# Designing a minibinder against ribosomal protein uL24

Target, bacterial large ribosomal subunit protein uL24: MAARIRKGDEVVVISGSDKGKKGKILAIFAEDGKVVVEGVNVKKRHRKATQQSEGAIISKEAPLHACKVMPVDPKTGKGTRVSFKSENGKAVKDAKGQPIRLAKSGETIPYAARETAVAAKEA

Starting binder, 79 residues: SSAAFRLMEEAKRKYEPELDELEADDDGYREFYSLLGRFADFLDEEEDDEPPITRAEFERRMQRLLRRERARLARRRAA

Predicted starting complex, target first:
């Protein structure tokens, strides 16, 4: 089954203390249905001093339920329901073989371009 | 937790098709996902700025959302 969100996607938080914040998905924990979003659900904790380092206050994004985020519609800038383009009952895929994701507005929701973006930049 | 994830998936399977049939806009879906998130917080015993909601409260609010969406669609078709 195609997933509505992928690592690297721009998402917006729709509930909770971080409502309205946007960020990229840093990780997906599929077994728990949770995601880590850059700059979202940041927790502070005290790292104990060790023989090799001093104690510190560490800020790190904690996982949150995936249902608390929605992909951002590139046209509206707001969270949107994802659908998957299909023709004749079959998913339409992009050049990389990934399903084409559509926002409610009809706009295509792009995938994060990791390896291809790096290659294009160096060319 | 696994139990929270399973219940969230059950709720999505139950309610997303209903919202699709009612031609909900993104505000309707955002409200649905917001309710799911607050219910998930209750199941995981987590705190957030918005209070967690129990399963009973989630179901009551879902029925209110669906009633509102049904009324909206009926008015649109009558116009």
């Amino acid at each position: 089954m195609a997933a509505r969100i992928r690592k690297g996607d721009e998402v917006v938080v729709i509930s909770g203390s971080d409502k309205g914040k946007k960020g990229k998905i840093l990780a997906i924990f599929a077994e728990d249905g949770k995601v880590v979003v850059e700059g979202v659900n940041v927790k502070k904790r005290h790292r104990k001093a060790t023989q090799q380092s001093e104690g510190a206050i560490i800020s790190k994004e904690a996982p949150l339920h995936a249902c608390k985020v929605m992909p951002v519609d590139p046209k509206t800038g707001k969270g949107t329901r994802v659908s998957f383009k299909s023709e004749n009952g079959k998913a339409v895929k992009d050049a990389k073989g990934q399903p084409i994701r559509l926002a409610k507005s009809g706009e295509t929701i792009p995938y994060a371009a990791r390896e291809t973006a790096v290659a294009a930049k160096e060319a | 937790s696994s139990a929270a994830f399973r219940l969230m998936e059950e709720a999505k399977r139950k309610y997303e098709p209903e919202l699709d049939e009612l031609e909900a806009d993104d505000d309707g879906y955002r409200e649905f996902y917001s309710l799911l998130g607050r219910f998930a917080d209750f199941l995981d015993e987590e705190e957030d700025d918005e209070p967690p909601i129990t399963r009973a409260e989630f179901e009551r609010r879902m029925q209110r959302l669906l009633r509102r969406e049904r009324a909206r669609l009926a008015r649109r078709r009558a116009a």

The site on uL24 combines basic residues (Arg4, Lys34, Lys68, Lys78, Arg81, Lys104) with a small nonpolar patch (Ile14, Cys67, Met70). It also includes His65, the Ser15 to Ser17 loop and the acidic pair Glu31 and Asp32. The binder meets it with helix 1, helix 2 and the loop after each. All structures and binding effects here come from computation, not measurement.

## Trial 1: Asp20Ser

Asp20, in binder helix 1, forms a salt bridge with target Arg81. If the binder takes on Asp20Ser, its engagement with the target will likely be impaired. Serine finds no steady partner, and binder Glu16 also loses its bridge to Arg81, suggesting that the acids hold this arginine together. The starting design remains the current lead.

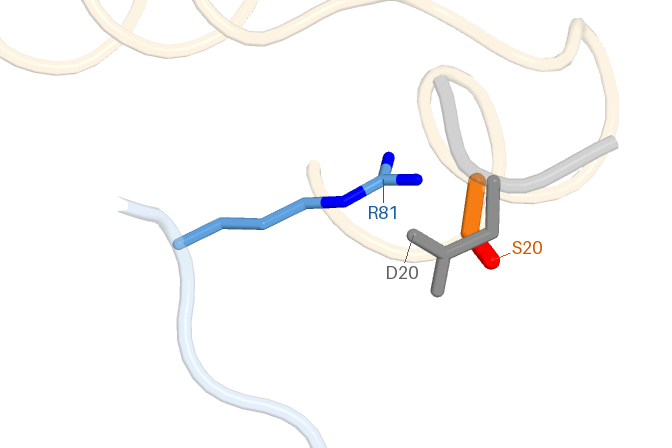
Asp20Ser and target Arg81, with the old side chain gray, the new one orange and the target blue. In every panel, a dashed line is a polar contact in that particular model; the discussion ignores those that don't recur across predictions.

## Trial 2: Asp26Tyr/Arg30His

In helix 2, Asp26 hydrogen-bonds to target Thr80 and the Arg81 backbone and touches Lys104. Binder Arg30 lies against target Ile14 and Met70 and bonds to the Gly79 backbone. Consider Asp26Tyr/Arg30His: it is predicted to hurt binding badly. No reliable bound arrangement emerges, so neither substitution can be singled out.

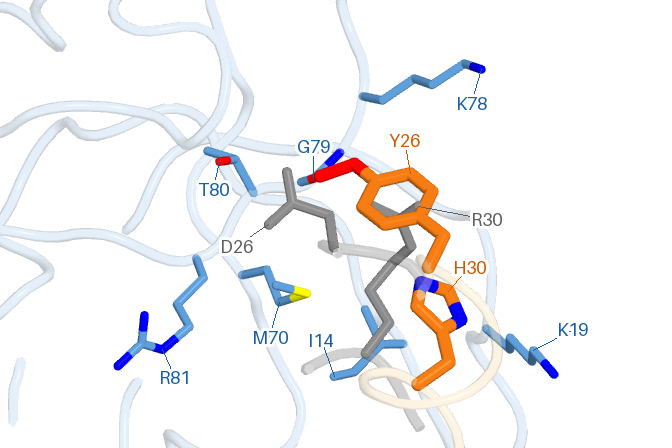
Asp26Tyr/Arg30His with target Ile14, Met70, Gly79, Thr80 and Arg81.

## Trial 3: Ala40His/Asp41Trp

Further along helix 2, Ala40 rests on target His65 and Asp41 pairs with target Lys68. The Ala40His/Asp41Trp change seems to hurt predicted binding severely. The binder cannot be placed with confidence, perhaps because bulky rings crowd the site while a charge pair disappears.

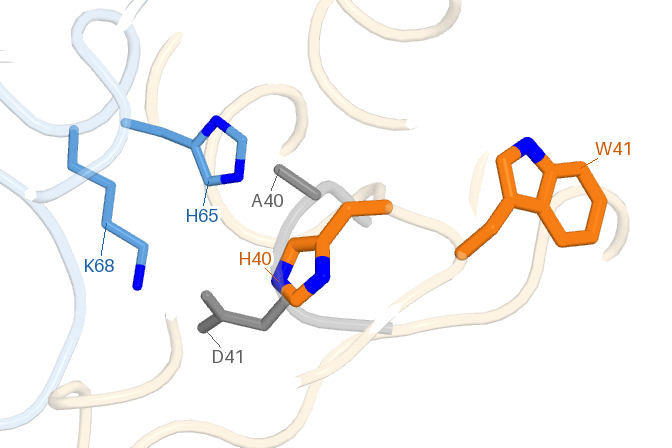
Ala40His/Asp41Trp laid onto the earlier pose, with target His65 and Lys68.

## Trial 4: Phe5Asp/Asp48Leu

Phe5, in helix 1, touches target Glu31, Asp32 and Gly33. Binder loop residue Asp48 lies on target Gly16, hydrogen-bonds to Ser17 and pairs with Lys68. With Phe5Asp/Asp48Leu, engagement is expected to be greatly impaired. No dependable complex results. An acid facing acids could be responsible, as could leucine's inability to make aspartate's polar bonds.

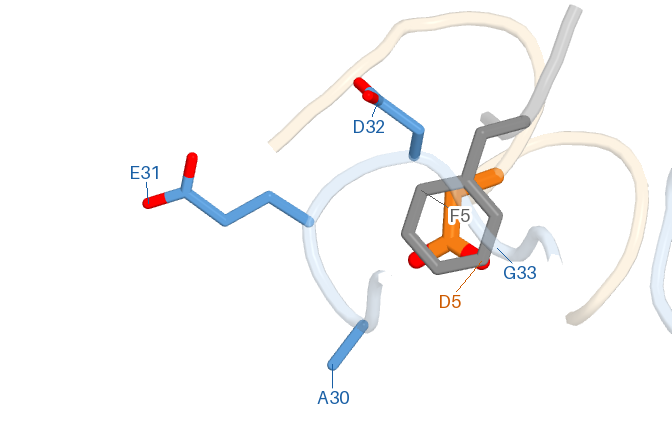
Phe5Asp with target Glu31, Asp32 and Gly33.

## Trial 5: Ala4Leu/Asp20Gly

In helix 1, Ala4 grazes target His65 and Asp20 pairs with target Arg81. Take Ala4Leu/Asp20Gly: it hurts computed binding. Neither new residue holds a contact, and binder Glu16 again lets go of Arg81. The resemblance to trial 1 points toward the missing aspartate, though leucine may contribute.

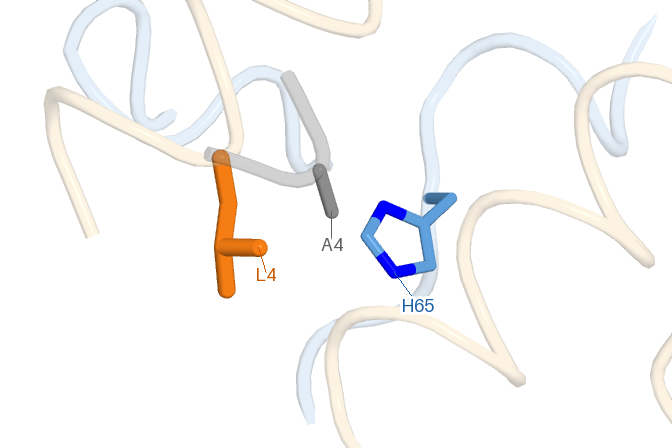
Ala4Leu with target His65.

## Trial 6: Glu16Arg/Leu36Ile

Glu16, in helix 1, pairs with target Arg81, while Leu36, in helix 2, sits on target Cys67. The Glu16Arg/Leu36Ile change appears to hurt modelled binding. Arg16 bonds to the target Val82 backbone but brings positive charge beside Arg81, which loses its bridge to binder Asp20. Ile36 keeps the Cys67 contact, and binder Met8 reaches target His65. Charge reversal is the likelier cause.

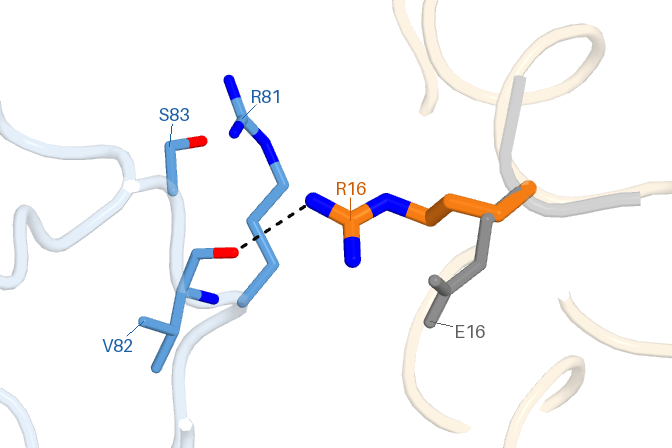
Glu16Arg with target Arg81, Val82 and Ser83.

## Trial 7: Glu50Phe

Binder loop residue Glu50 touches target Gly16 and hydrogen-bonds to its backbone. If the binder takes on Glu50Phe, predicted engagement is roughly preserved. The ring rests on Gly16, so packing may offset the lost bond. The substitution is not kept.

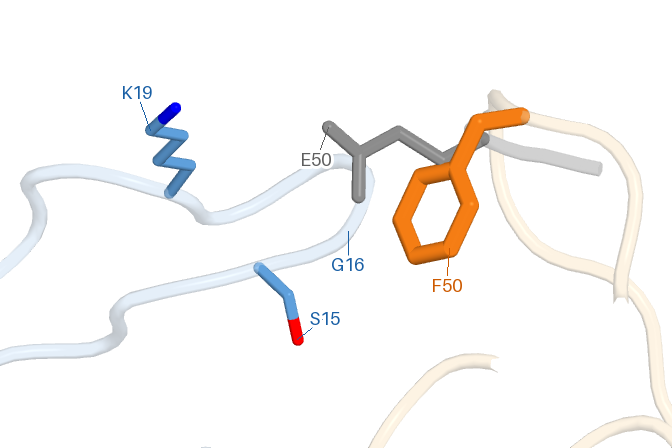
Glu50Phe with target Ser15, Gly16 and Lys19.

## Trial 8: Asp44Thr/Glu50Tyr

Asp44, in helix 2, pairs with target Lys34 and bonds to His65, while binder Glu50 meets target Gly16. Now for Asp44Thr/Glu50Tyr: it leaves predicted binding about the same and is not kept. Tyr50 has no lasting contact, but Thr44 retains the His65 bond and binder Glu46 gains one there, which may compensate.

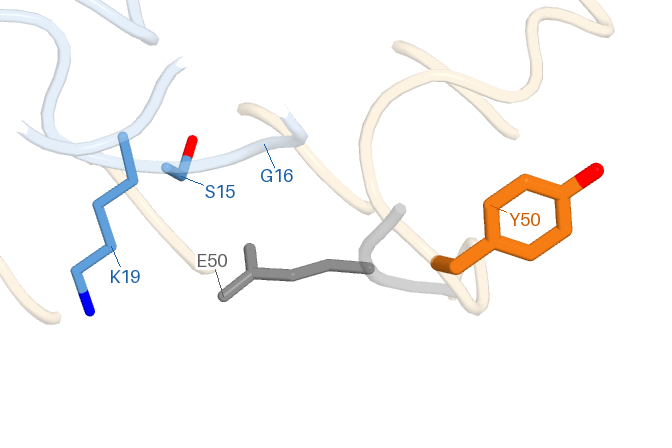
Glu50Tyr with target Ser15, Gly16 and Lys19.

## Trial 9: Arg30Lys

Binder Arg30 spans target Ile14, Met70 and the Gly79 backbone. The Arg30Lys change seems to hurt computed binding. Lysine keeps only Met70, although binder Met8 gains target Cys67. Since charge is unchanged, arginine's broad, hydrogen-bonding guanidinium group is probably what counts.

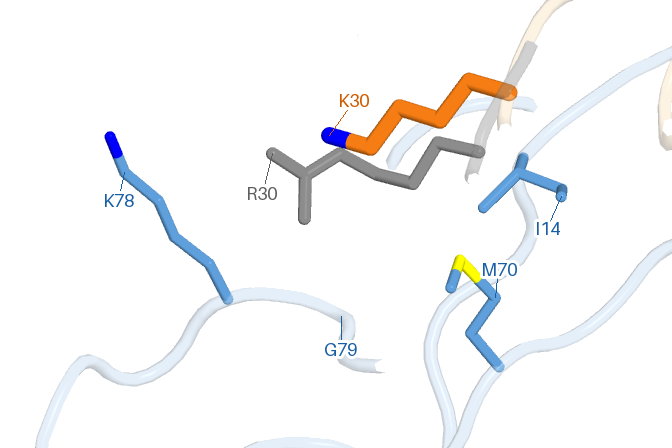
Arg30Lys with target Ile14, Met70, Lys78 and Gly79.

## Trial 10: Phe5Ala

Binder Phe5 lies across target Glu31, Asp32 and Gly33. With Phe5Ala, engagement is expected to be enhanced. Alanine touches only Asp32, and binder Glu50 loses its hold on target Gly16. The contacts do not explain the gain, though a large nonpolar ring may suit this acidic edge poorly. This variant becomes the current lead.

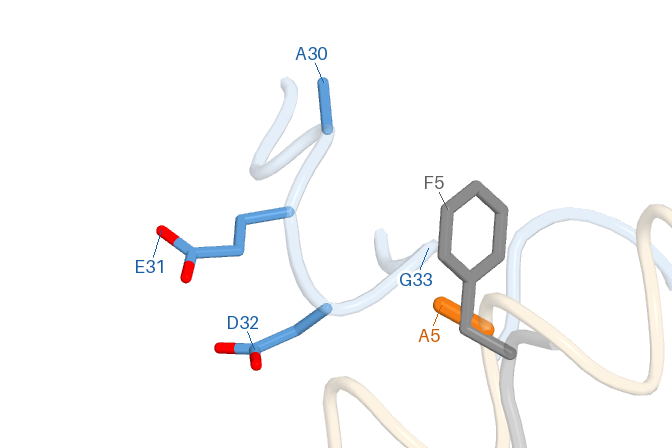
Phe5Ala with target Glu31, Asp32 and Gly33.

## Trial 11: Lys12Arg/Glu50Asp

In the current lead, Lys12 of helix 1 has no steady partner, and Glu50 only brushes target Ser15 and Gly16. Consider Lys12Arg/Glu50Asp: it helps predicted binding. The shorter Asp50 restores a hydrogen bond to the Gly16 backbone, while Arg12 sits near the like-charged target Arg4. The bond is a plausible reason, but neither substitution is tested alone. Both are carried forward.

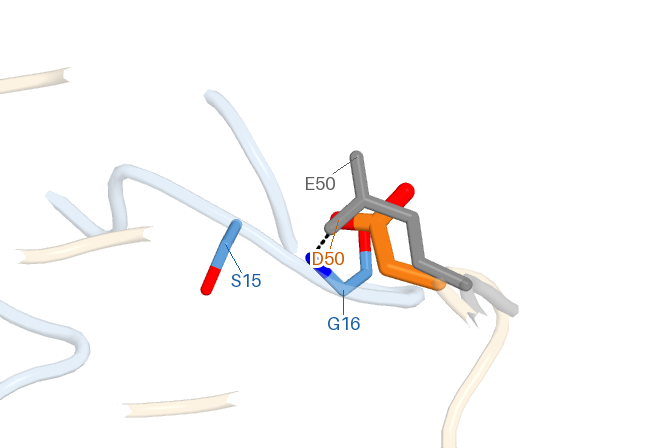
Glu50Asp with target Ser15 and Gly16.

## Trial 12: Asp26Gly/Arg55Pro

Binder Asp26 engages target Thr80, Arg81 and Lys104, whereas Arg55, in helix 3, has no regular target contact. The Asp26Gly/Arg55Pro change seems to hurt modelled binding. Neither new residue holds the target. The lost contacts may matter, or proline may distort helix 3; this pair cannot separate the two.

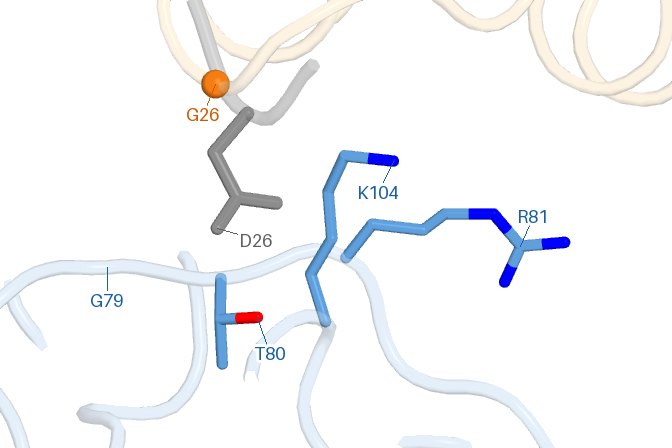
Asp26Gly with target Gly79, Thr80, Arg81 and Lys104.

## Trial 13: Ala3Pro

Ala3, early in helix 1, makes no steady target contact. If the binder takes on Ala3Pro, engagement is predicted to be impaired. Proline makes none either, and binder Tyr33 gains a hydrogen bond to target Arg81. These contacts leave the loss unexplained; proline may alter how the helix begins.

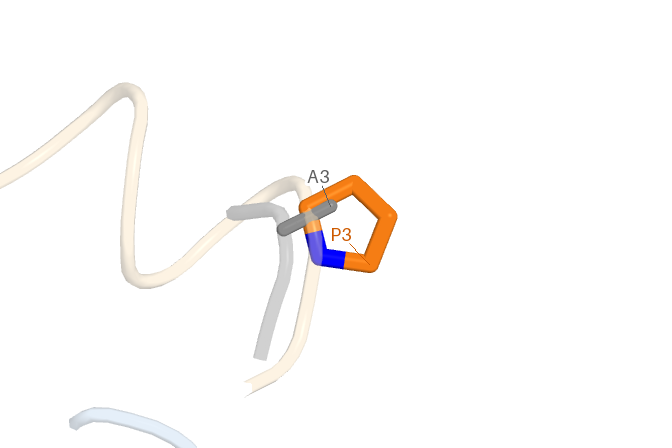
Ala3Pro, with no target residue close enough to draw.

## Trial 14: Ser1Tyr/Glu16Gln

The binder's terminal Ser1 skims target Glu31, Asp32 and Lys34, and Glu16 pairs with target Arg81. Take Ser1Tyr/Glu16Gln: it hurts computed binding greatly. Tyr1 and binder Ser2 now contact Glu31, Gln16 bonds to the target Val82 backbone, and binder Asp26 releases target Thr80 and Arg81. As in trial 6, losing the acid at position 16 is a likely cause, although tyrosine may also shift the binder.

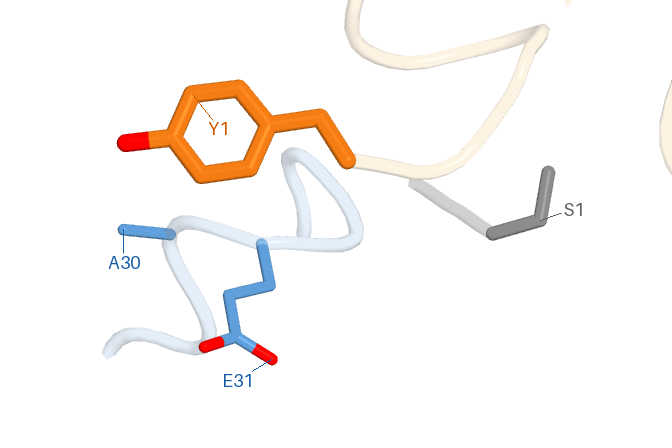
Ser1Tyr with target Ala30 and Glu31, the old binder laid onto the new pose.

## Trial 15: Met8Ile/Asp26Gly

Met8, in helix 1, scarcely reaches target Cys67, and Asp26 engages target Thr80, Arg81 and Lys104. The Met8Ile/Asp26Gly change seems to help predicted binding. Ile8 settles against Cys67, while Gly26 only grazes Lys104. Binder Tyr33 gains target Arg4, and binder Arg30 meets target Lys78 despite their like charges. Better nonpolar packing may outweigh the lost bonds. Asp26 is evidently dispensable here, which casts suspicion on the proline in trial 12. Both substitutions join the current lead.

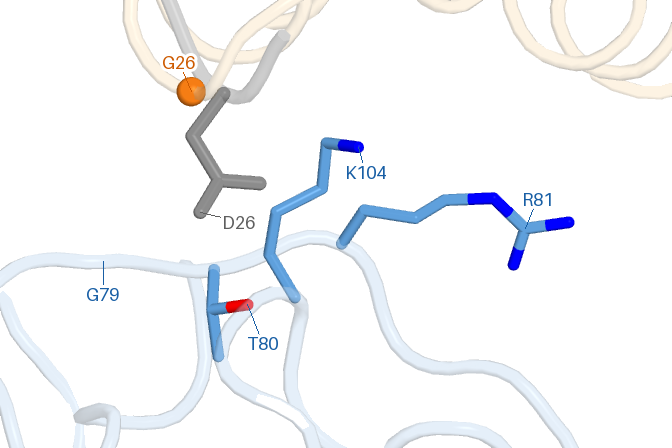
Asp26Gly with target Gly79, Thr80, Arg81 and Lys104.

## Trial 16: Ser34Thr

Ser34, in helix 2, lightly touches target Ile14 and Ser15. With Ser34Thr, engagement is expected to be severely impaired. Threonine presses on Ser15, while binder Tyr29 loses target Lys104 and binder Arg30 loses target Lys78. The added methyl group may lever helix 2 out of position.

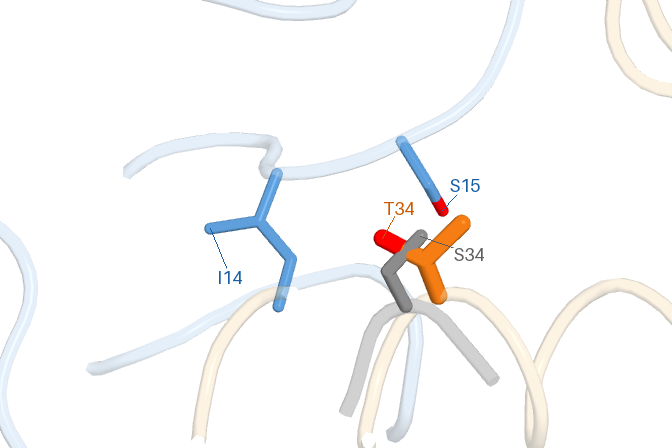
Ser34Thr with target Ile14 and Ser15.

## Trial 17: Ala5Gln/Leu36Ala

Binder Ala5 touches target Asp32, and Leu36 covers target Cys67. Now for Ala5Gln/Leu36Ala: it hurts modelled binding. Gln5 moves to target Gly33, and Ala36 still reaches Cys67. Binder Arg12 approaches the like-charged target Arg81, and binder Arg30 leaves target Lys78. Renewed bulk at position 5 or thinner packing at 36 could be responsible.

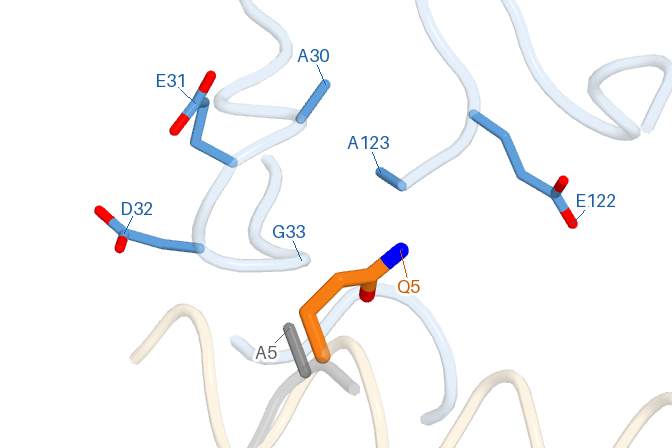
Ala5Gln with target Glu31, Asp32 and Gly33.

## Trial 18: Ser2Asp

Ser2, at the start of helix 1, brushes target Glu31 and Asp32. The Ser2Asp change seems to hurt predicted binding sharply. No trustworthy complex remains to inspect, but repulsion from the acidic pair is a reasonable inference.

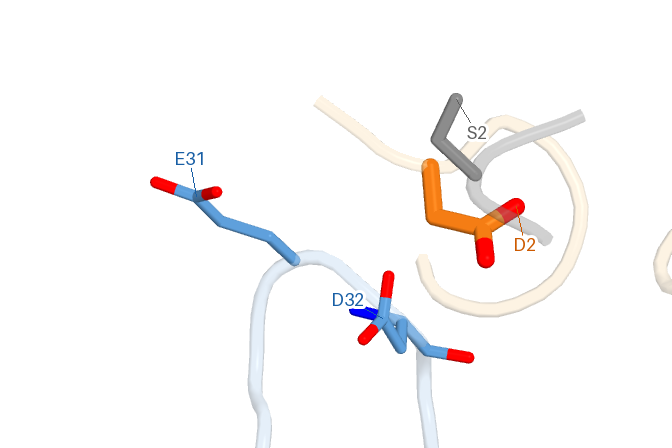
Ser2Asp with target Glu31 and Asp32.

## Phe5Ala/Met8Ile/Lys12Arg/Asp26Gly/Glu50Asp

The best design overall comes from trial 15. It is predicted to bind far better than the start, with a confidently modelled interface.

Its sequence: SSAAARLIEEARRKYEPELDELEADGDGYREFYSLLGRFADFLDEEEDDDPPITRAEFERRMQRLLRRERARLARRRAA

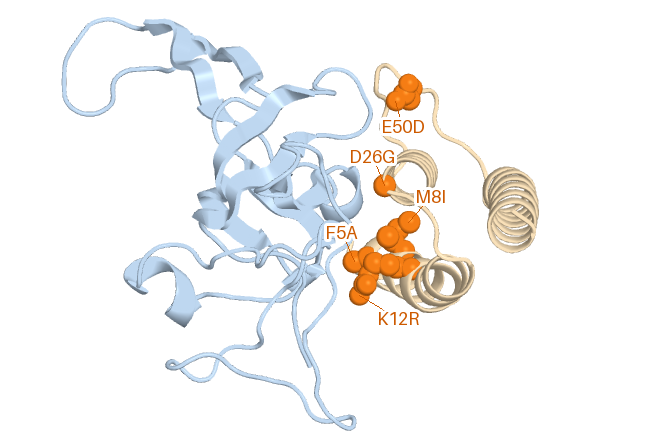
The whole final complex, with the target pale blue, the binder pale orange and side chains that differ from the start as orange spheres.

## What uL24 wants from a binder

The predictions favor acids facing the target's basic residues, most clearly binder Glu16 and Asp20 around target Arg81. Binder Asp41 and Asp48 pair with target Lys68, and binder Glu46 with target Lys34, though none of these is tested alone. Binder position 50 is more tolerant, with aspartate reaching the target Gly16 backbone.

Over the nonpolar patch, they favor arginine over lysine at binder position 30, in a design where Ile8, Tyr33 and Leu36 cover target Cys67. Small side chains suit binder positions 5 (alanine) and 34 (serine), and possibly 40. Binder Arg12 and Gly26 arrive alongside other substitutions, so their own value is uncertain.

The predictions disfavor removing the acids around target Arg81, placing acids opposite target Glu31 and Asp32, adding bulk to the contact face of helix 2, and putting proline into the binder's helices.